# Nanobody mutations against a nuclear transport factor 2 family protein

The target is a nuclear transport factor 2 family protein from an unclassified Novosphingobium.

Target sequence: MTSGAAAQNKAIVARFFETFSSGNVPALLDAMADGGSWWVSGRLEGMSGRYDKASFGPLVEGAKAIYKSGSLMITPVSMIAEGDRVAVEATGFAELADGRSYTPQYHFLVTVRDGKVFEVREYMDTQHAKDIFFGS

Starting nanobody, numbered sequentially along the chain: QVQLQESGGGLVQAGGSLRLSCAASERTSSILRMGWYRQAPGKEREFVATIISGFGPRYADSVKGRFTISRDNAKNTVYLQMNSLKPEDTAVYYCAARLITSRRRKDYWGQGTQVTVSS

Predicted structure:
């Protein structure tokens, strides 16, 4: 894999997270390849697991109402690309509709195919997510 | 304010099925979390199942594989499909909801519906 392809894949992934952060779910799904998927790490029932586009879209759309601004901001901090994969260190931020802040720390492994995101493997801040979304 | 009305309880033999319904006065899309809790005589109220906007359902271990929670936004209703019922499932089942915009994270509760499973 050439350095030009790595730079191109990093740009695709950066734009993907910009789209995610905008709250534009139709555009986000369009940036995912057909047959694409999103996997969330851990054992957090109701959140961890694998989602195809058909199941992922409604969940992300439903989550928008939780965020005061209508989206979760994901900010890549650094990226490493090799082959068709991009490893991303990232931070997240959202103010919640109930006044709390959600500030997860992330790692993502993203597979890019034919200019689109084919697979996202999200290594989630499970403790913070559990406290924020599943606590009393 | 949210008003919740449960229905679908009753008497059923072990191994049978029941479907509980919880109709909400607010759109279910305005509700962050809806869930089912139950209380048997002489016991504390316990969690059964929940569905949170933007997330998949969660279940108590004692009901996994037998109970399914679902939501119908068109009818403003959340359901609990209860299969393979056991005498231990006998309880009053309560619906609870929390609004997306609730600053105090206040839960609203229904009056409950009795489920009795005979051996």

All structures and effects on binding here are computational predictions, not measurements.

## 1. What does R33H do in CDR1?

Result: The modelled interface deteriorates relative to the starting design, which remains the template. Binder R33 hydrogen bonds to the backbone of target G135. Histidine may be too short to do the same, though this candidate's placement is uncertain.

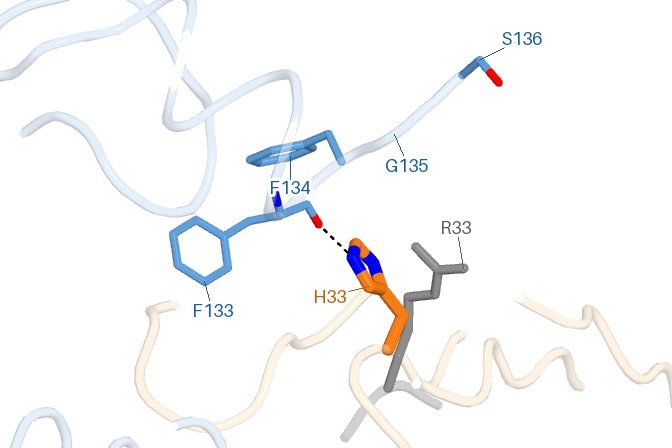
R33H near target F133, F134 and G135, with the old side chain gray, the new one orange and target residues blue. Here and below, any dashes link polar atoms that lie close in one sampled model; the text goes by what most predictions agree on, which may be fewer bonds.

## 2. How does S53E fare in CDR2?

Result: The modelled interface deteriorates sharply. Binder S53 hydrogen bonds to the backbone of G62 in a target helix. The glutamate candidate has no reliable pose, perhaps because a larger side chain cannot sit so close to the helix.

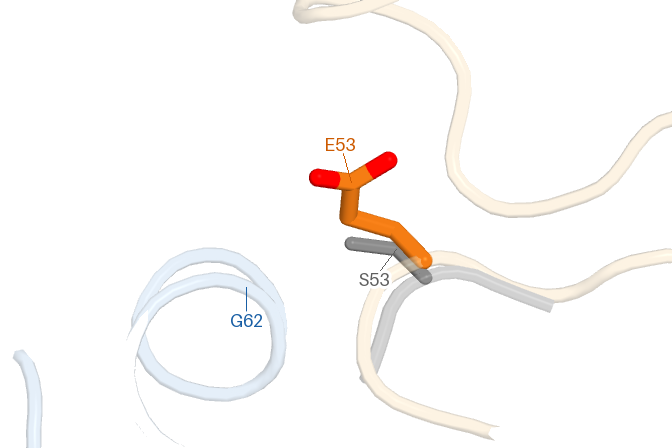
S53E beside target G62.

## 3. What happens with I100Y in CDR3?

Result: This mutation makes the modelled interface deteriorate. Binder I100 rests against target A65, a small nonpolar contact that may suit a compact side chain. Where tyrosine would sit is unresolved.

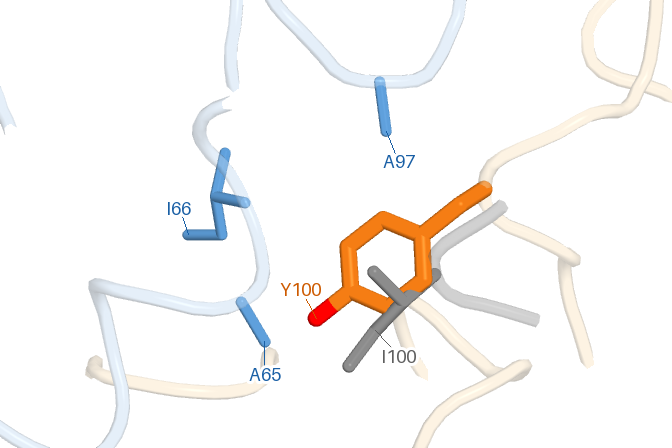
I100Y with target A65, I66 and A97.

## 4. What about R105P, further along CDR3?

Result: The modelled interface deteriorates badly, leaving no dependable pose. Binder R105 lies against target R100 despite their shared positive charge. Proline removes that repulsion, but losing the packing or constraining the loop may cost more.

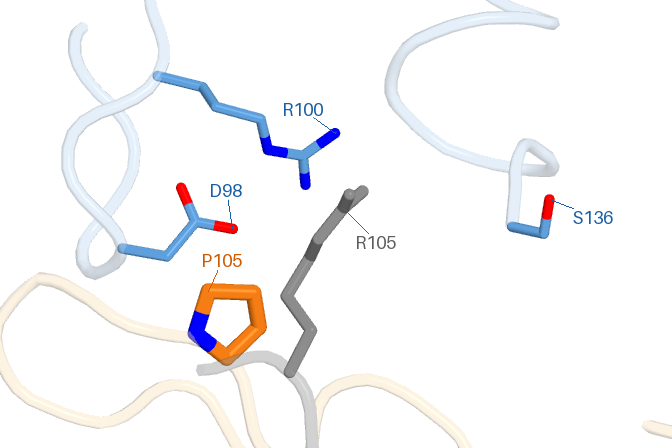
R105P near target D98, R100 and S136.

## 5. How does L32Y affect CDR1's contribution?

Result: The modelled interface improves, and L32Y enters the template. Binder L32 packs against target I66. Tyrosine keeps that contact, extends to target F133 and hydrogen bonds to its backbone. A ring with a polar tip seems well matched to this hydrophobic patch bordered by accessible backbone.

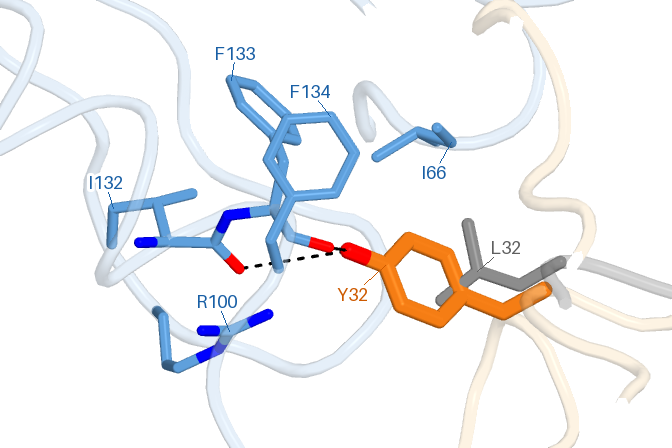
L32Y with target I66, I132 and F133.

## 6. What does F55Y change in CDR2?

Result: With tyrosine, the modelled interface deteriorates. Binder F55 nestles against target M47, F133 and F134, whereas Y55 keeps M47 but trades the aromatic partners for target L59, A63 and I66. The hydroxyl may be awkward in these nonpolar surroundings. New contacts from binder R33, T50 and I52 to the target's F133–F134 pair do not compensate.

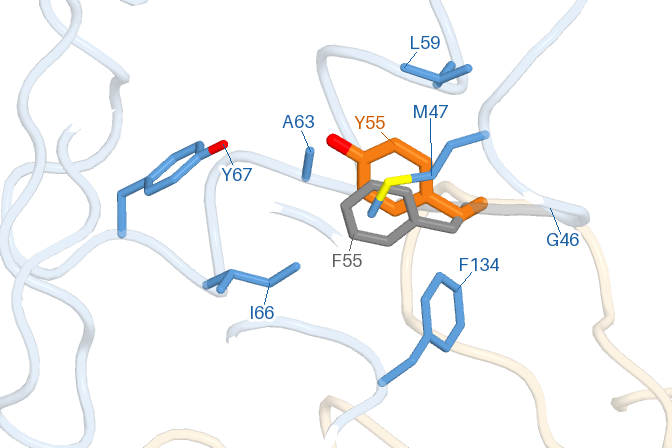
F55Y among target M47, L59, A63, I66 and F134.

## 7. And F55V at the same position?

Result: The modelled interface deteriorates severely, and the candidate cannot be placed with confidence. Valine is hydrophobic but probably too small to span target M47, F133 and F134 as phenylalanine does.

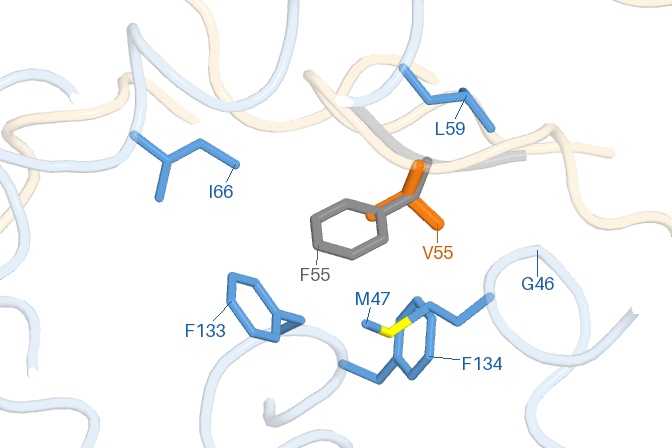
F55V with target M47, F133 and F134.

## 8. What follows from R98S in CDR3?

Result: A large deterioration of the modelled interface follows, with no clear pose. Binder R98 only grazes target G135 and S136, so its contacts do not explain a loss this big.

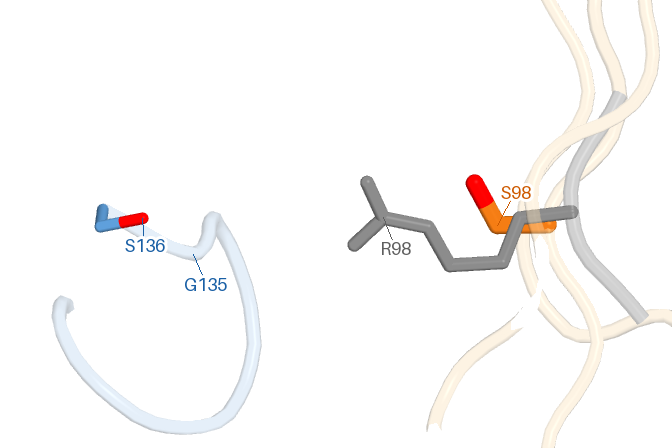
R98S near target G135 and S136.

## 9. How does I52T fare in CDR2?

Result: The modelled interface improves greatly, and I52T joins L32Y in the template. Both isoleucine and threonine pack against target F134, so the gains appear elsewhere. Binder R33 now leans on that same F134 and hydrogen bonds to its backbone, while binder F55 reaches target A63. The smaller threonine may let its neighbours settle closer.

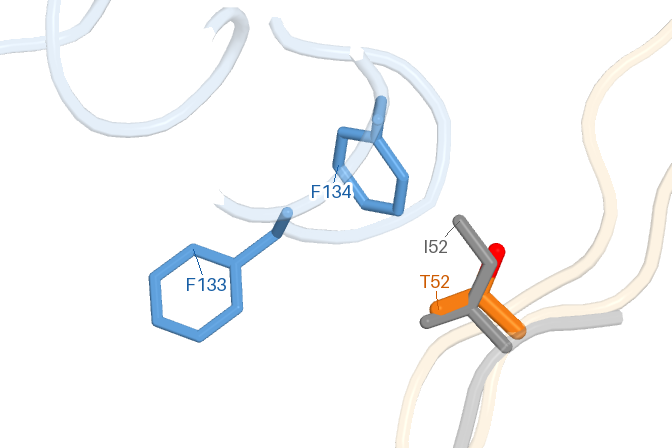
I52T beside target F133 and F134.

## 10. What does R58K do in CDR2?

Result: The modelled interface deteriorates steeply. Binder R58 hydrogen bonds to the backbone of target E45 and packs against target E45 and F134, close to the target's positive K130. Lysine keeps the charge but yields no trustworthy pose, suggesting that arginine's flat, hydrogen-bonding guanidinium group matters.

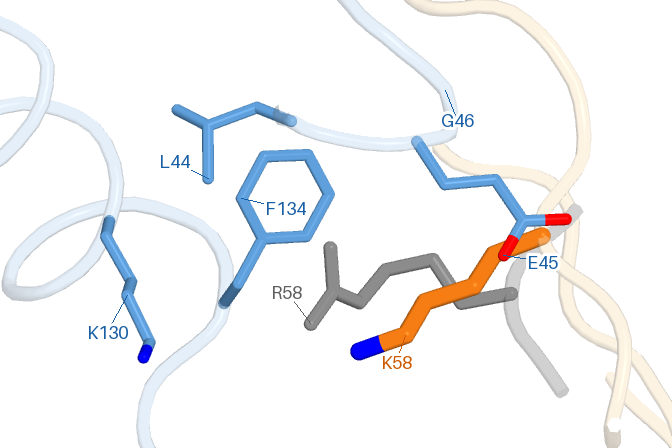
R58K with target E45, K130 and F134.

## 11. What about R103K in CDR3?

Result: The modelled interface is essentially unchanged, and the template keeps R103. This arginine merely brushes target D98 and G99, and lysine makes no consistent contact. Binder R33 loses its hydrogen bond to target F134 and binder R98 its packing against target S136, at no evident cost.

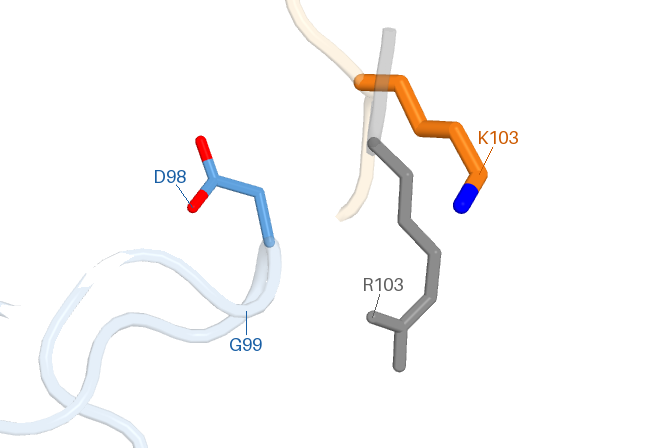
R103K near target D98 and G99.

## 12. How does F55L compare with the template?

Result: The modelled interface deteriorates heavily. Binder F55 now sits among target M47, L59, A63, F133 and F134, while the leucine candidate has no settled placement. Together with valine and tyrosine, this suggests the pocket prefers a flat ring without a polar tip.

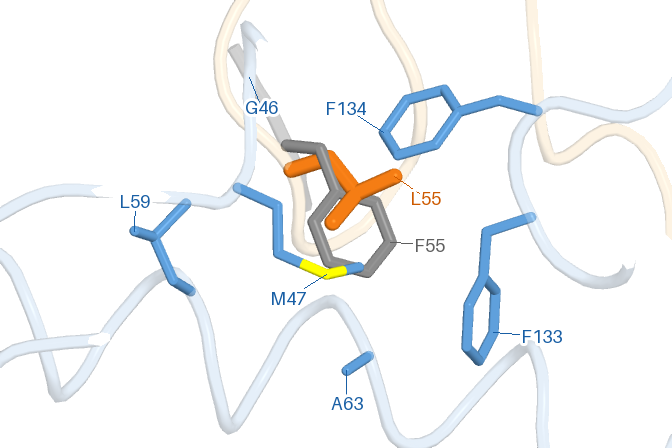
F55L among target M47, L59, A63, F133 and F134.

## 13. What happens with G54W in CDR2?

Result: The modelled interface deteriorates drastically, and the pose becomes uncertain. Binder G54 skims the target helix at P58, L59, G62 and A63. Tryptophan may find no room there, or the loop may need glycine's backbone flexibility.

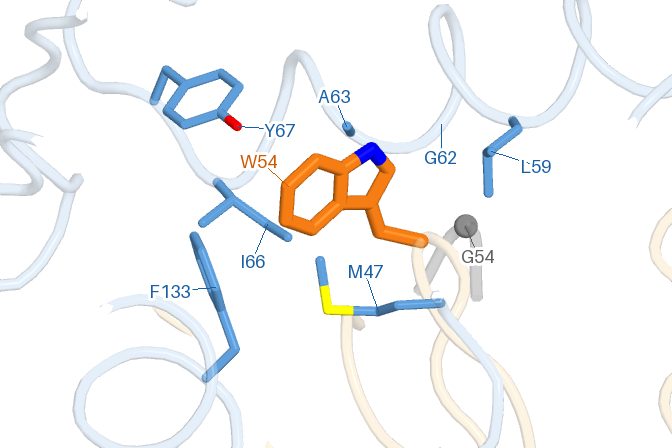
G54W with target L59, G62 and A63.

## 14. What does G56L do in the same loop?

Result: Here the modelled interface deteriorates sharply. Binder G56 forms a backbone-to-backbone hydrogen bond with target G46. A leucine side chain could obstruct such a close approach, although no reliable pose is available to confirm it.

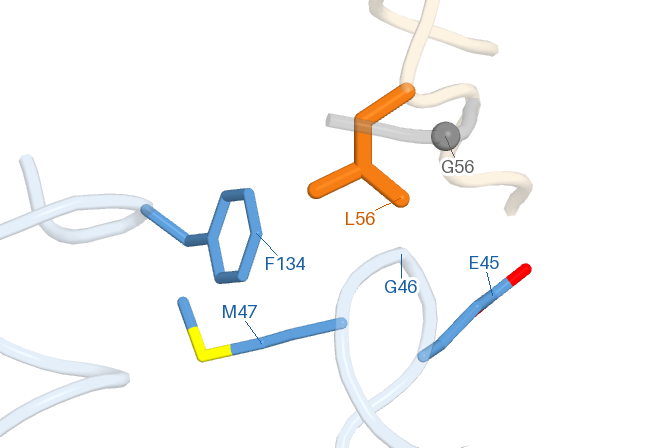
G56L laid onto the template's pose, near target E45, G46 and M47.

## 15. How does I100M fare in CDR3?

Result: The modelled interface deteriorates. Binder I100 packs against target I66 in this template, and methionine adds target A97 and D98. However, binder Y32, R33 and S53 lose their hydrogen bonds to the target backbone at F133, F134 and G62, respectively. A longer side chain, whether methionine or tyrosine, may nudge the binder out of alignment.

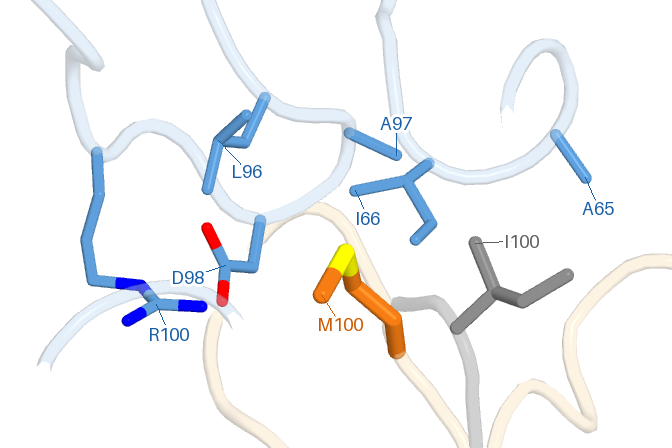
I100M with target I66, A97 and D98.

## 16. What does S53F change in CDR2?

Result: Phenylalanine makes the modelled interface deteriorate severely. Serine's hydrogen bond to target G62 gives way to glancing contact with target G62 and A63. Binder I100 gains target A97 and D98, and binder R58 is no longer close to target K130, but binder Y32 and R33 lose hydrogen bonds to target F133 and F134. As with glutamate, size is a likely problem.

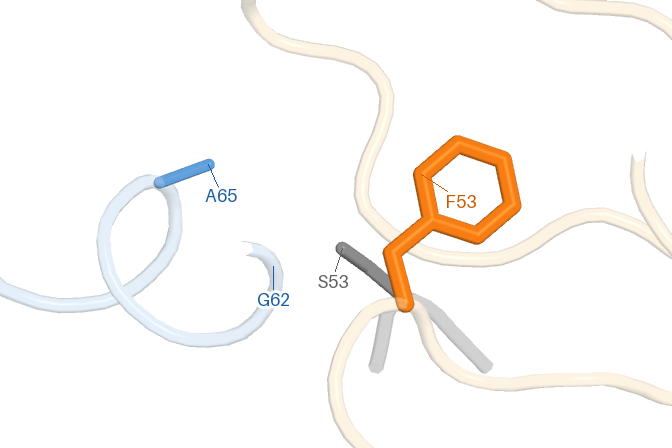
S53F beside target G62 and A65.

## 17. What happens with R58L in CDR2?

Result: The modelled interface deteriorates greatly, with no convincing pose. Leucine's side chain cannot reproduce arginine's hydrogen bond to target E45. Considering lysine too, neither hydrophobicity nor charge alone seems sufficient here.

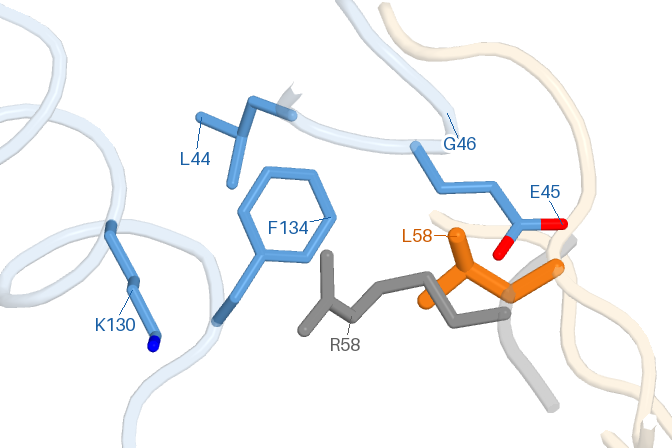
R58L with target E45, K130 and F134.

## What does this target want from a binder?

The best candidate is L32Y/I52T. Its modelled interface is much improved over the start and is predicted with moderate confidence.

Final sequence: QVQLQESGGGLVQAGGSLRLSCAASERTSSIYRMGWYRQAPGKEREFVATITSGFGPRYADSVKGRFTISRDNAKNTVYLQMNSLKPEDTAVYYCAARLITSRRRKDYWGQGTQVTVSS

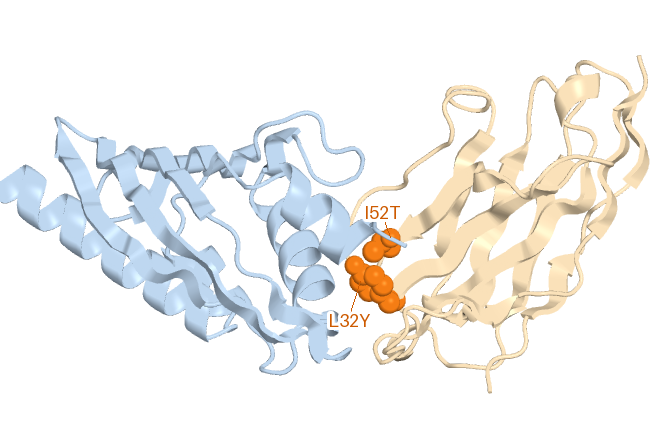
The final complex, with the target pale blue, the binder pale orange and the L32Y/I52T side chains as orange spheres.

The predictions favor a binder that covers the target's hydrophobic surface around M47, I66, F133 and F134 while hydrogen bonding to nearby backbone. On the binder, that means phenylalanine at 55, tyrosine at 32, a small threonine at 52 and a compact isoleucine at 100.

They also favor arginine at binder positions 33, 98 and 105, which in the final model bond to the target's backbone from F133 to S136. Binder R58 and the backbone of Y59 hydrogen bond to target E45, which also forms a salt bridge with binder K64. Binder position 103 accepts either arginine or lysine.

The predictions argue against bulk at binder S53, G54 and G56, where CDR2 runs close to the target, and against longer side chains at 100. Even conservative-looking mutations such as F55Y and R58K are disfavored, so side-chain shape appears to matter here alongside charge and hydrophobicity.